Designing a minibinder against a phage protein

The target is a phage protein with this sequence: MELKDFTEKEQEQINQGLSTAEISDKEAAKKILALVPEEWIKRIPFFVRGHATTKTVERVAKQYPELYAVAKQQGELPDKEREELRVIMTSIFEEKMNKHKIK

The starting binder has this sequence: SNLFANAYTSEEKKEVIKLLRAMLRGILAGESAERLARIFKEKSPILSDETARRFRNLIRELRDAEGDPERLRRLKRRIIRMLRPAVSFLQD

Predicted starting complex, target first:
Amino acid sequence: MELKDFTEKEQEQINQGLSTAEISDKEAAKKILALVPEEWIKRIPFFVRGHATTKTVERVAKQYPELYAVAKQQGELPDKEREELRVIMTSIFEEKMNKHKIK
Amino acid sequence: SNLFANAYTSEEKKEVIKLLRAMLRGILAGESAERLARIFKEKSPILSDETARRFRNLIRELRDAEGDPERLRRLKRRIIRMLRPAVSFLQD
Repeated sequence: MELKDFTEKEQEQINQGLSTAEISDKEAAKKILALVPEEWIKRIPFFVRGHATTKTVERVAKQYPELYAVAKQQGELPDKEREELRVIMTSIFEEKMNKHKIK
Repeated sequence: SNLFANAYTSEEKKEVIKLLRAMLRGILAGESAERLARIFKEKSPILSDETARRFRNLIRELRDAEGDPERLRRLKRRIIRMLRPAVSFLQD
């Protein structure tokens, strides 16, 4: 069976699938967390920093599954989704830091 | 890989809260760095290597400050400001 035995549409989908494989949740989380100023993350006590950042990304994945799916794609976030995620992440971090009196 | 592997489980959270509270109580009670190190050693297996290393560094700083009351006071205050929010966060 040769590649020419597939339709042109099928050939394109095969090639596209090879280039659109999902990245791991860990890599997607790094991409999303990079949108938050590093100094905000460093204000979180180190004992709970990994837990806090993970739970924040879990919240984003649950509340904004379509945006999270975009973050799971290889490559950089497209400008629109990057800005939407940045606003969401900033809002969540401000809420958490205020709630737990992190200064 | 699993993003959620970086969060504490419910059981780990309970143990980390116990550790942080024991350290907080020891600092407020004026316990020596040696005593605090012993408390930490009893509960450290649930922490990542990175977190455990940073905890040991804080205890070493306390030991180094034991001859300097002003430095010790400032360091204790910094650590308390870190421990209270950490407990609050984990209880949420």

Every structure and every effect on binding described here comes from computation, not from experiment.

Candidate 1. We begin with two loop mutations, Leu3 to Glu and Asp92 to Leu. In the starting design, our first baseline, Leu3 grazes target Asp25, Lys26 and Glu58, while Asp92 forms salt bridges with target Lys96 and Lys99 and a hydrogen bond with His100. The variant's predicted affinity decreases sharply. No reliable pose emerges, and both mutations are dropped. Losing the salt bridges could be responsible, as could adding a negative charge near acidic target residues.

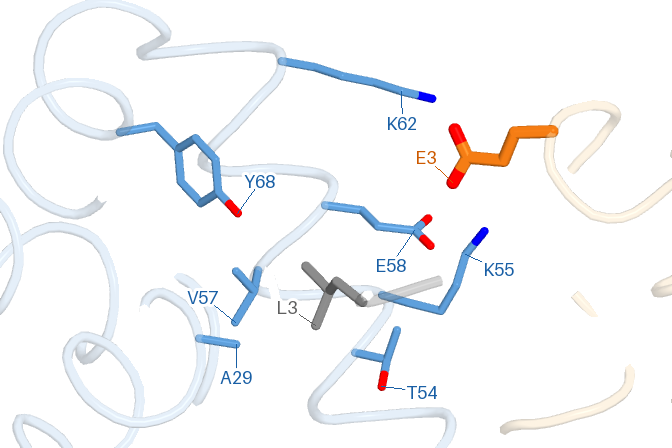
Leu3 to Glu, laid onto the baseline pose, with the old side chain gray, the new one orange and target residues, including Lys55 and Glu58, blue. Throughout, dashed lines are the polar contacts of just the one model drawn; the discussion ignores those that don't recur across predictions.

Candidate 2. Next come Thr51 to His in helix 3 and Pro85 to Ile in helix 4. Thr51 rests against target Phe46, and Pro85 only brushes target Pro45, His100 and Ile102. With this pair, the binder's modelled hold tightens, and it becomes the baseline. Binder His51 reaches both Phe46 and Phe47 of the target, and Ile85 settles against Pro45. Binder Tyr8, Phe55 and Ala86 gain contacts nearby, although Leu83 loses target Phe47. Better coverage of this hydrophobic loop is a plausible reason, but neither mutation can take the credit alone.

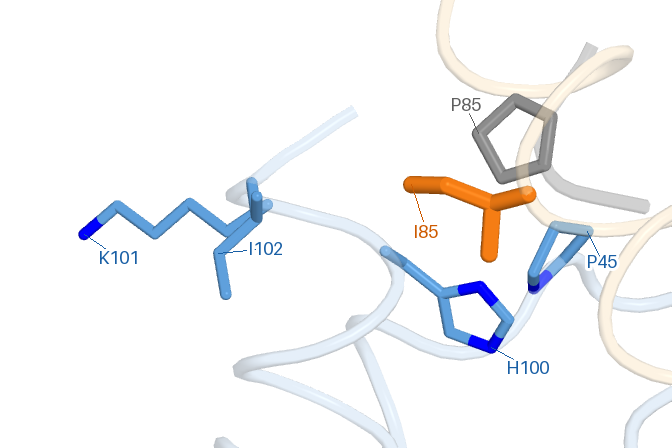
Pro85 to Ile, beside target Pro45, His100 and Ile102.

Candidate 3. Ala7 to Thr alters a loop residue lying against target His51 and Thr54. The computed affinity probably stays level with the baseline, so Ala7 remains. Threonine keeps those neighbours and adds target Lys55, apparently too marginal a contact to matter.

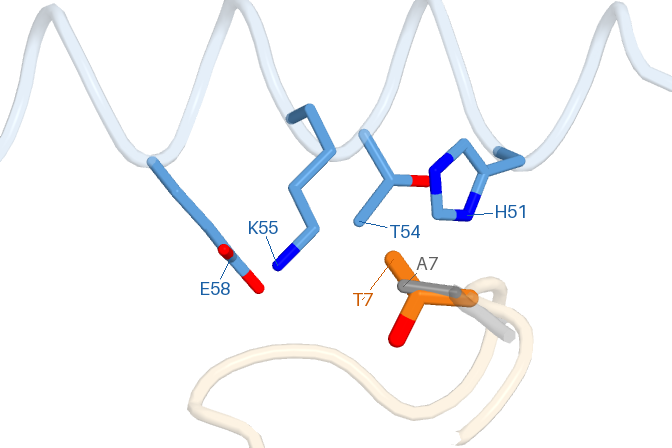
Ala7 to Thr, with target His51, Thr54 and Lys55.

Candidate 4. Here Ser1 to Asn accompanies Leu90 to His. Ser1, in the opening loop, has no lasting target contact, whereas Leu90 in helix 4 sits against target Val48 and His51. Carrying both, the binder is predicted to be severely impaired, and the baseline stands. The complex cannot be modelled with confidence. The likelier cause is the polar histidine replacing a leucine that covers a hydrophobic spot, though the mutations are not tested separately.

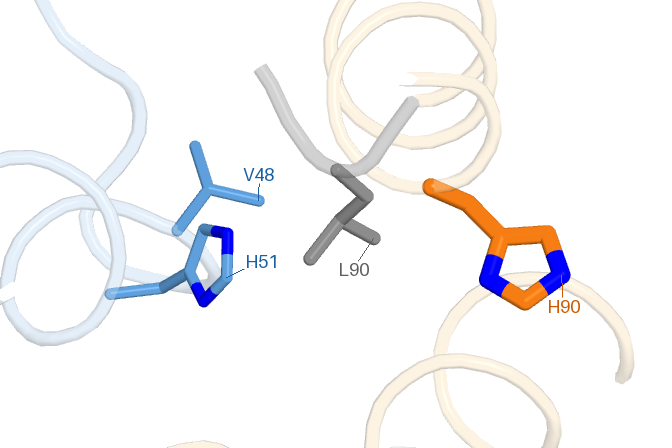
Leu90 to His, next to target Val48 and His51.

Candidate 5. Leu20 to Ala shortens a helix 1 side chain that touches target Phe47. This variant is expected to bind more tightly than the baseline, and it is carried forward. Ala20 has no steady contact of its own, but binder Val16 now meets target Phe47, and binder Phe89 meets target Pro45. Removing bulk may let the target loop seat more comfortably against its other partners.

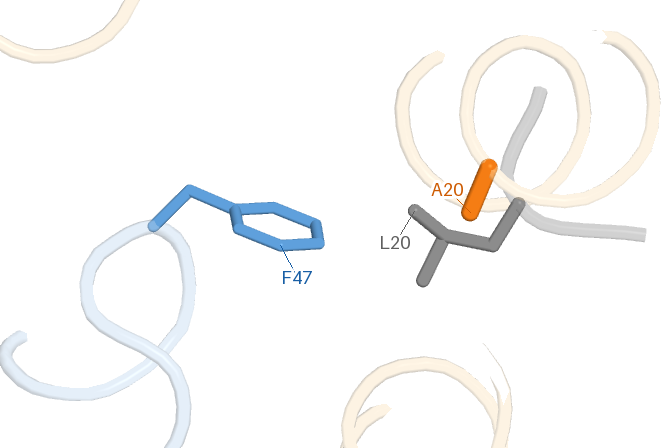
Leu20 to Ala, with target Phe47.

Candidate 6. Now take Lys43 to Asn, in helix 2, where the lysine makes no persistent contact with the target. Predicted affinity is maintained, and we keep the baseline. Asparagine makes no such contact either, which presumably explains why losing the charge matters so little.

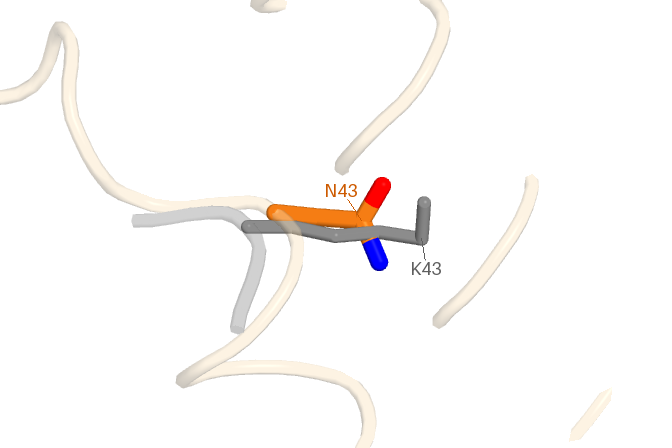
Lys43 to Asn, with no target residue near enough to draw.

Candidate 7. Leu3 to Phe and Phe4 to Leu swap adjacent loop residues. In the baseline, Leu3 touches target Asp25, and Phe4 lies across target Thr54, Val57 and Glu58. With the swap, the computed hold is unchanged, and it is not adopted. Phe3 skims target Asp25 and Lys26, and Leu4 finds no stable partner. This end of the binder seems to contribute little.

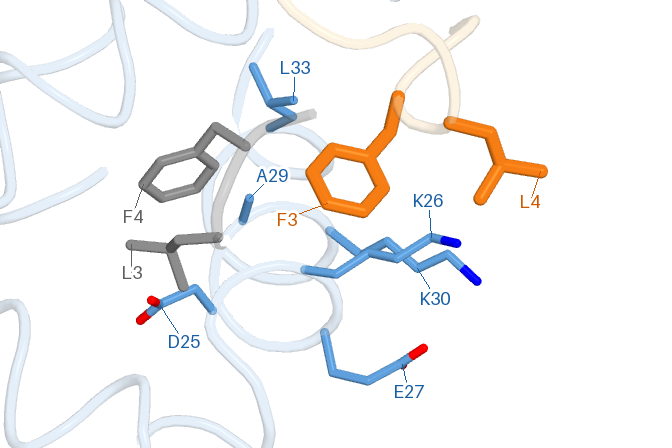
Leu3 to Phe and Phe4 to Leu, with the old binder laid onto the new pose near target Asp25, Lys26 and Ala29.

Candidate 8. Phe55 to Tyr adds a hydroxyl to a helix 3 ring that nestles against target Phe46 and Phe47. The modelled affinity sinks below the baseline, so Phe55 stays. Tyrosine touches the same rings, but binder Tyr8 loses contact with target Val48. A hydroxyl is costly to bury without a hydrogen-bond partner, and here it may also disturb the surrounding fit.

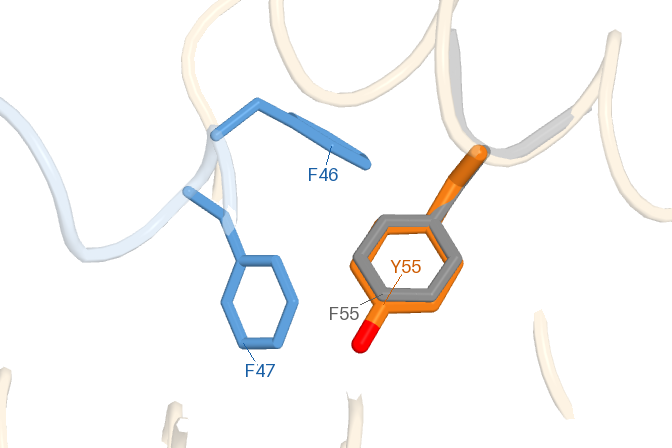
Phe55 to Tyr, against target Phe46 and Phe47.

Candidate 9. This one combines Phe4 to Val with Ile85 to Val. Phe4 contacts target Thr54, Val57 and Glu58, and Ile85 contacts target Pro45 and Ile102. Carrying these valines, the binder is unchanged in predicted binding, and the baseline holds. Val4 only grazes Thr54 and Glu58, while Val85 retains the isoleucine's partners. A smaller branched side chain appears sufficient at position 85.

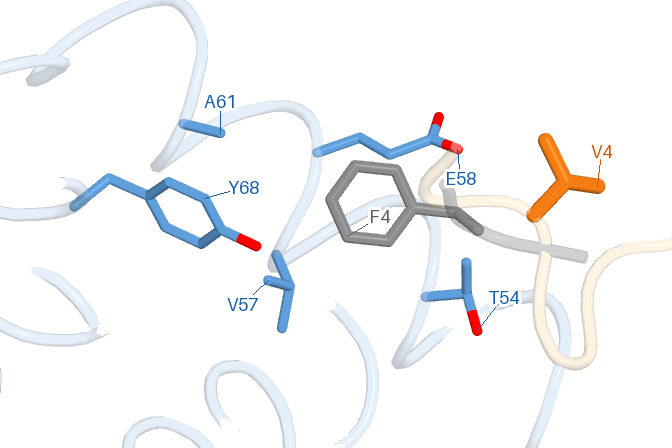
Phe4 to Val, near target Thr54, Val57 and Glu58.

Candidate 10. Asn6 to Leu replaces a polar loop residue in glancing contact with target Gly50, His51 and Thr54. By prediction, the variant should bind about as well as the baseline, which we retain. Leucine makes the same faint contacts, so its hydrophobic surface probably finds little to bury against.

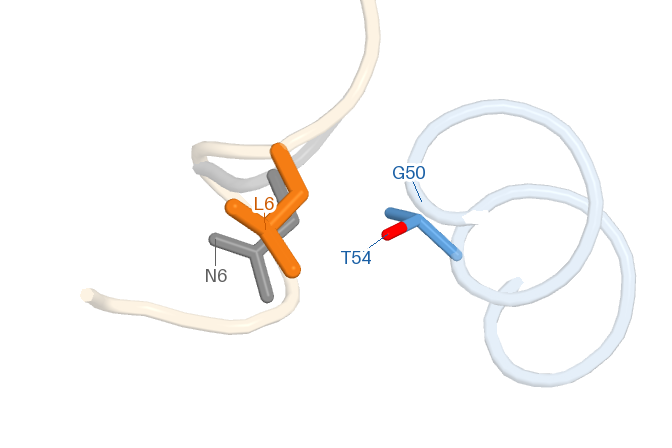
Asn6 to Leu, beside target Gly50 and Thr54.

Candidate 11. In helix 4 we have Phe89 to Leu together with Leu90 to His. Phe89 lies among target Ile44, Pro45, Ala52, Lys96, His100 and Ile102, and Leu90 covers target Val48 and His51. Computed affinity decreases steeply, and the pair is discarded. There is no trustworthy pose to inspect. Candidate 4 shares both His90 and this outcome, which points toward the histidine without isolating it.

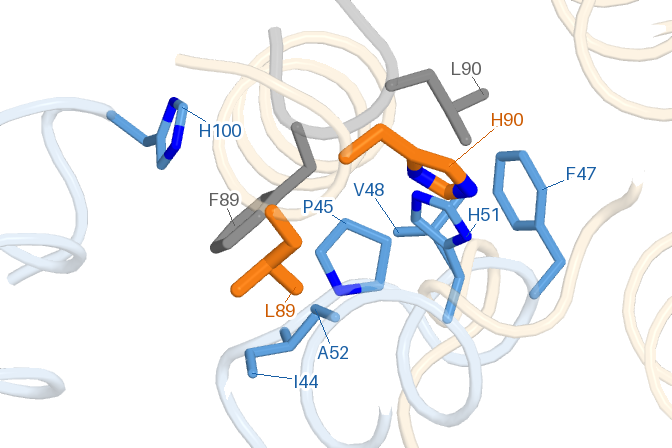
Phe89 to Leu and Leu90 to His, laid onto the baseline pose near target Pro45, Val48, His51 and His100.

Candidate 12. Phe89 to Ile, on its own, replaces that same ring, whose target neighbours include Ile44, Pro45 and His100. With isoleucine, the predicted hold tightens, giving us a new baseline. Ile89 touches a narrower patch, target Val48 and His100. The compact side chain may fit more easily there, although the contacts alone do not explain the gain.

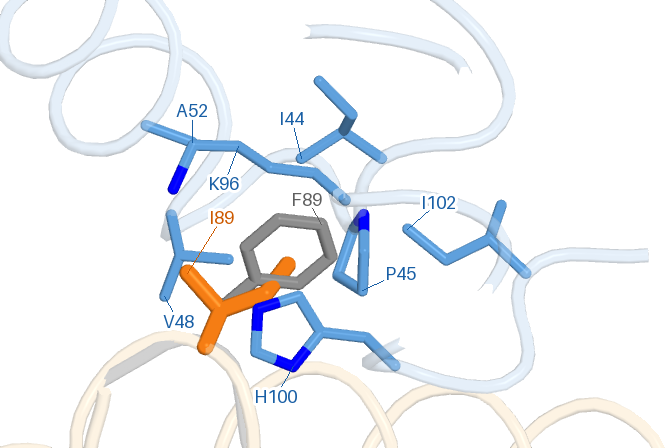
Phe89 to Ile, among target Pro45, Val48 and His100.

Candidate 13. Arg81 to Lys and Ile89 to Phe both fall in helix 4. Arg81 brushes target Lys101, Ile102 and Lys103, and Ile89 meets target Val48 and His100. The modelled affinity sinks below the baseline, and neither mutation is kept. Lys81 has no steady partner, while Phe89 recovers its former, broader contacts. Given candidate 12, the returning ring is the likely cause: touching more residues need not mean fitting better.

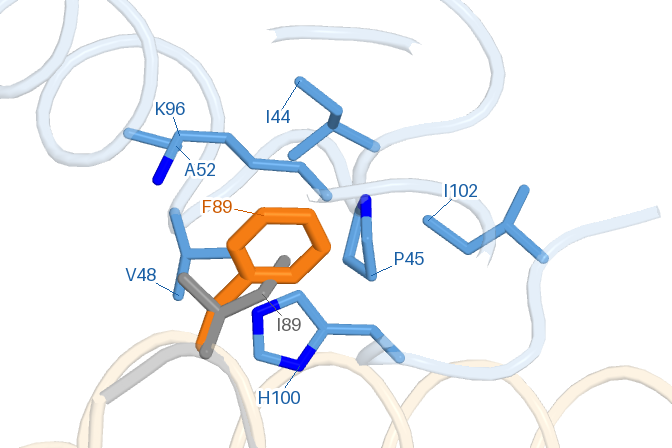
Ile89 to Phe, among target Ile44, Val48, His100 and Ile102.

Candidate 14. Arg54 to Glu reverses a charge in helix 3, where the arginine leans on target Phe46 and lies close to the positive target Arg49. Carrying glutamate, the binder is unchanged in computed binding, so Arg54 remains. Glu54 still contacts Phe46, and the like-charge pairing is gone. That repulsion seems to cost little, perhaps because water screens it.

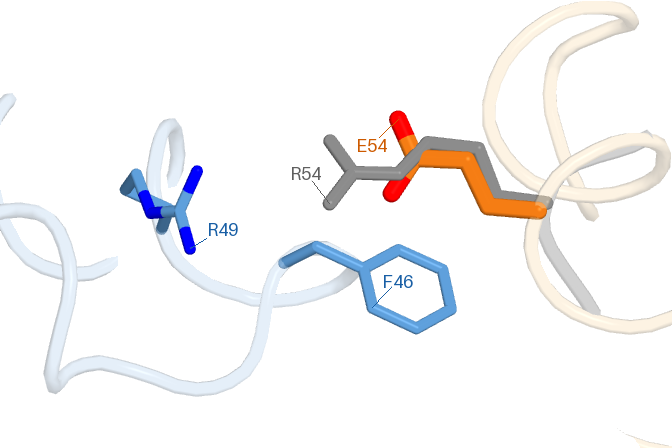
Arg54 to Glu, with target Phe46 and Arg49.

Candidate 15. Glu11 to Ser comes with Arg54 to Gly. Glu11 in helix 1 has no regular target contact, and Arg54 again lies by target Phe46 and Arg49. The variant is expected to bind as well as the baseline, which stays in place. Ser11 finds no partner, Gly54 hardly reaches Phe46, and binder His51 loses a hydrogen bond to that residue's backbone. Neither that bond nor the side chain at position 54 appears essential.

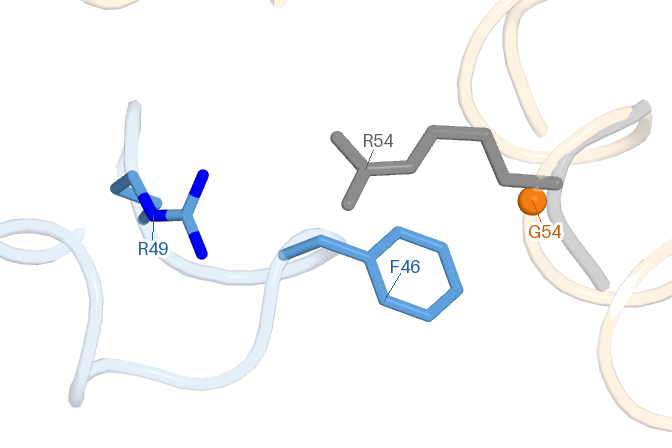
Arg54 to Gly, with target Phe46 and Arg49.

Candidate 16. Ala7 to Leu enlarges a loop residue that now touches only target Thr54. Predicted affinity is maintained, and the alanine stays. Leu7 adds target His51 and Lys55, while binder Lys13 loses its contact with target His51. These changes may cancel, or, as threonine also suggests, the position may simply be tolerant.

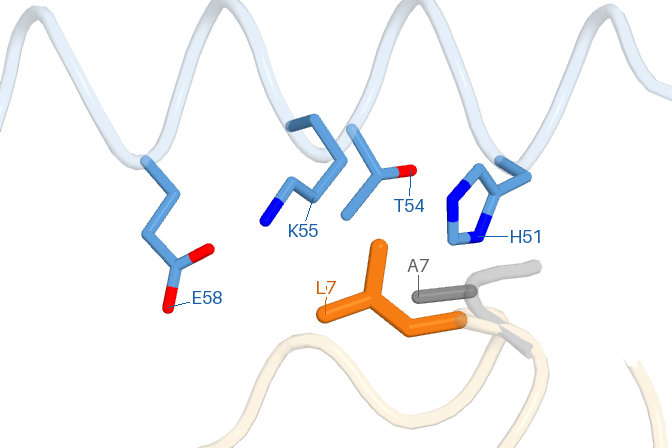
Ala7 to Leu, near target His51, Thr54 and Lys55.

Candidate 17. Arg81 to Pro alters the helix 4 residue that skims target Lys101, Ile102 and Lys103. With proline, the modelled hold is unchanged, and so is our baseline. Pro81 has no lasting target contact, while binder Ala20 picks up target Phe47. Proline often disrupts helices, but no binding penalty shows here, which suggests that the arginine's light contacts are dispensable.

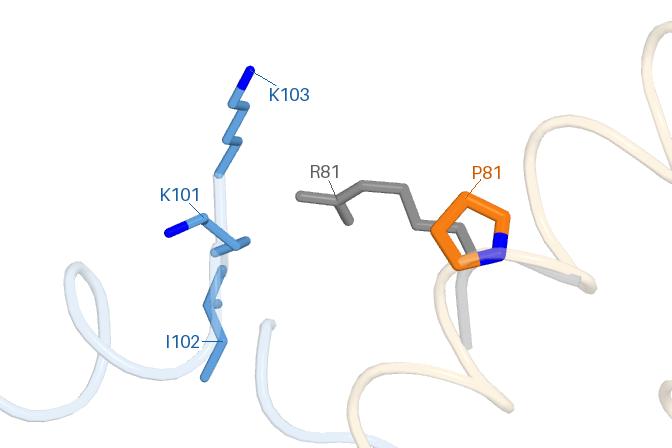
Arg81 to Pro, beside target Lys101, Ile102 and Lys103.

Candidate 18. Phe4 to Gln is paired with Ile85 to Trp. In this baseline, Phe4 rests on target Lys26, Ala29 and Thr54, and Ile85 on target Pro45 and Ile102. The computed affinity sinks below the baseline, and the pair is set aside. Gln4 only brushes target Thr54 and Glu58, Trp85 spreads over target Arg43, Ile44, Pro45, His100 and Ile102, and binder Ala7 gains target His51. Since position 4 tolerates other replacements, the bulky tryptophan is the likelier cause, but the polar glutamine may contribute.

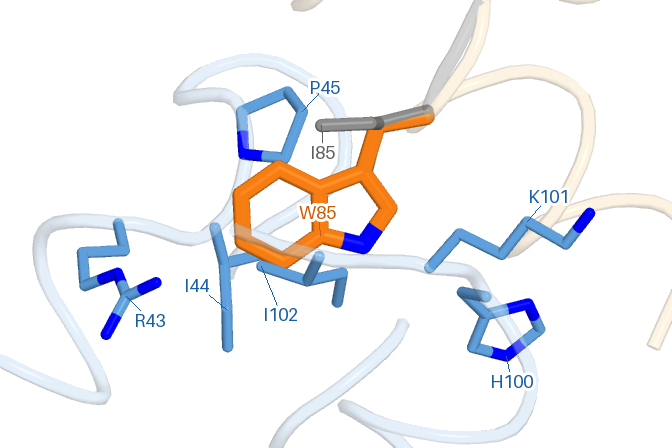
Ile85 to Trp, among target Arg43, Pro45, His100 and Ile102.

The best design overall is candidate 12, which carries Leu20 to Ala, Thr51 to His, Pro85 to Ile and Phe89 to Ile. Its predicted binding is far better than that of the starting design, and its interface is modelled with confidence.

Its sequence is: SNLFANAYTSEEKKEVIKLARAMLRGILAGESAERLARIFKEKSPILSDEHARRFRNLIRELRDAEGDPERLRRLKRRIIRMLRIAVSILQD

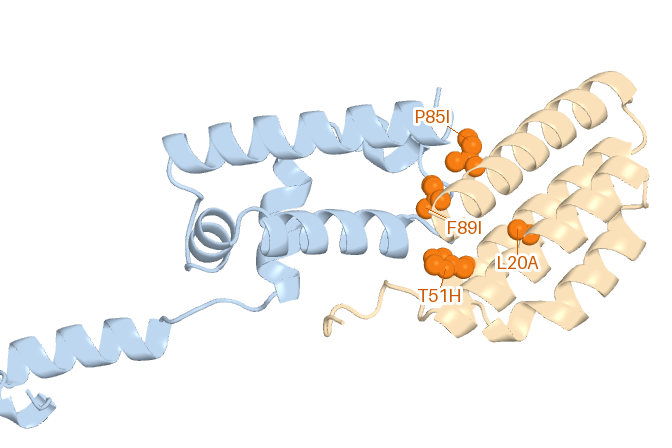
The whole final complex, with the target pale blue, the binder pale orange and the side chains that differ from the start as orange spheres.

So what does this target want? The predictions favor a close hydrophobic fit around its loop from Pro45 to Val48, especially Phe46 and Phe47. The binder supplies that with Val16, His51, Phe55, Leu58, Met82, Leu83, Ile85, Ala86, Ile89 and Leu90. Modest size often serves well: alanine is preferred to leucine at binder position 20, isoleucine to phenylalanine at 89, and either isoleucine or valine suits 85.

Polar contacts border this core. Binder Tyr8 hydrogen-bonds to the backbone of target Phe47, and the backbones of binder Asn6 and Tyr8 bond to target His51. Binder Ser88 and Asp92 hydrogen-bond to target His100, and Asp92 pairs with target Lys96 and Lys99. Binder positions 6, 7, 11, 43 and 54 accept the replacements tried with little predicted effect.

The predictions argue against adding a hydroxyl to binder Phe55. Less directly, because the evidence comes from paired mutations, they favor keeping leucine rather than histidine at 90, keeping an acidic residue at 92, and avoiding anything as large as tryptophan at 85.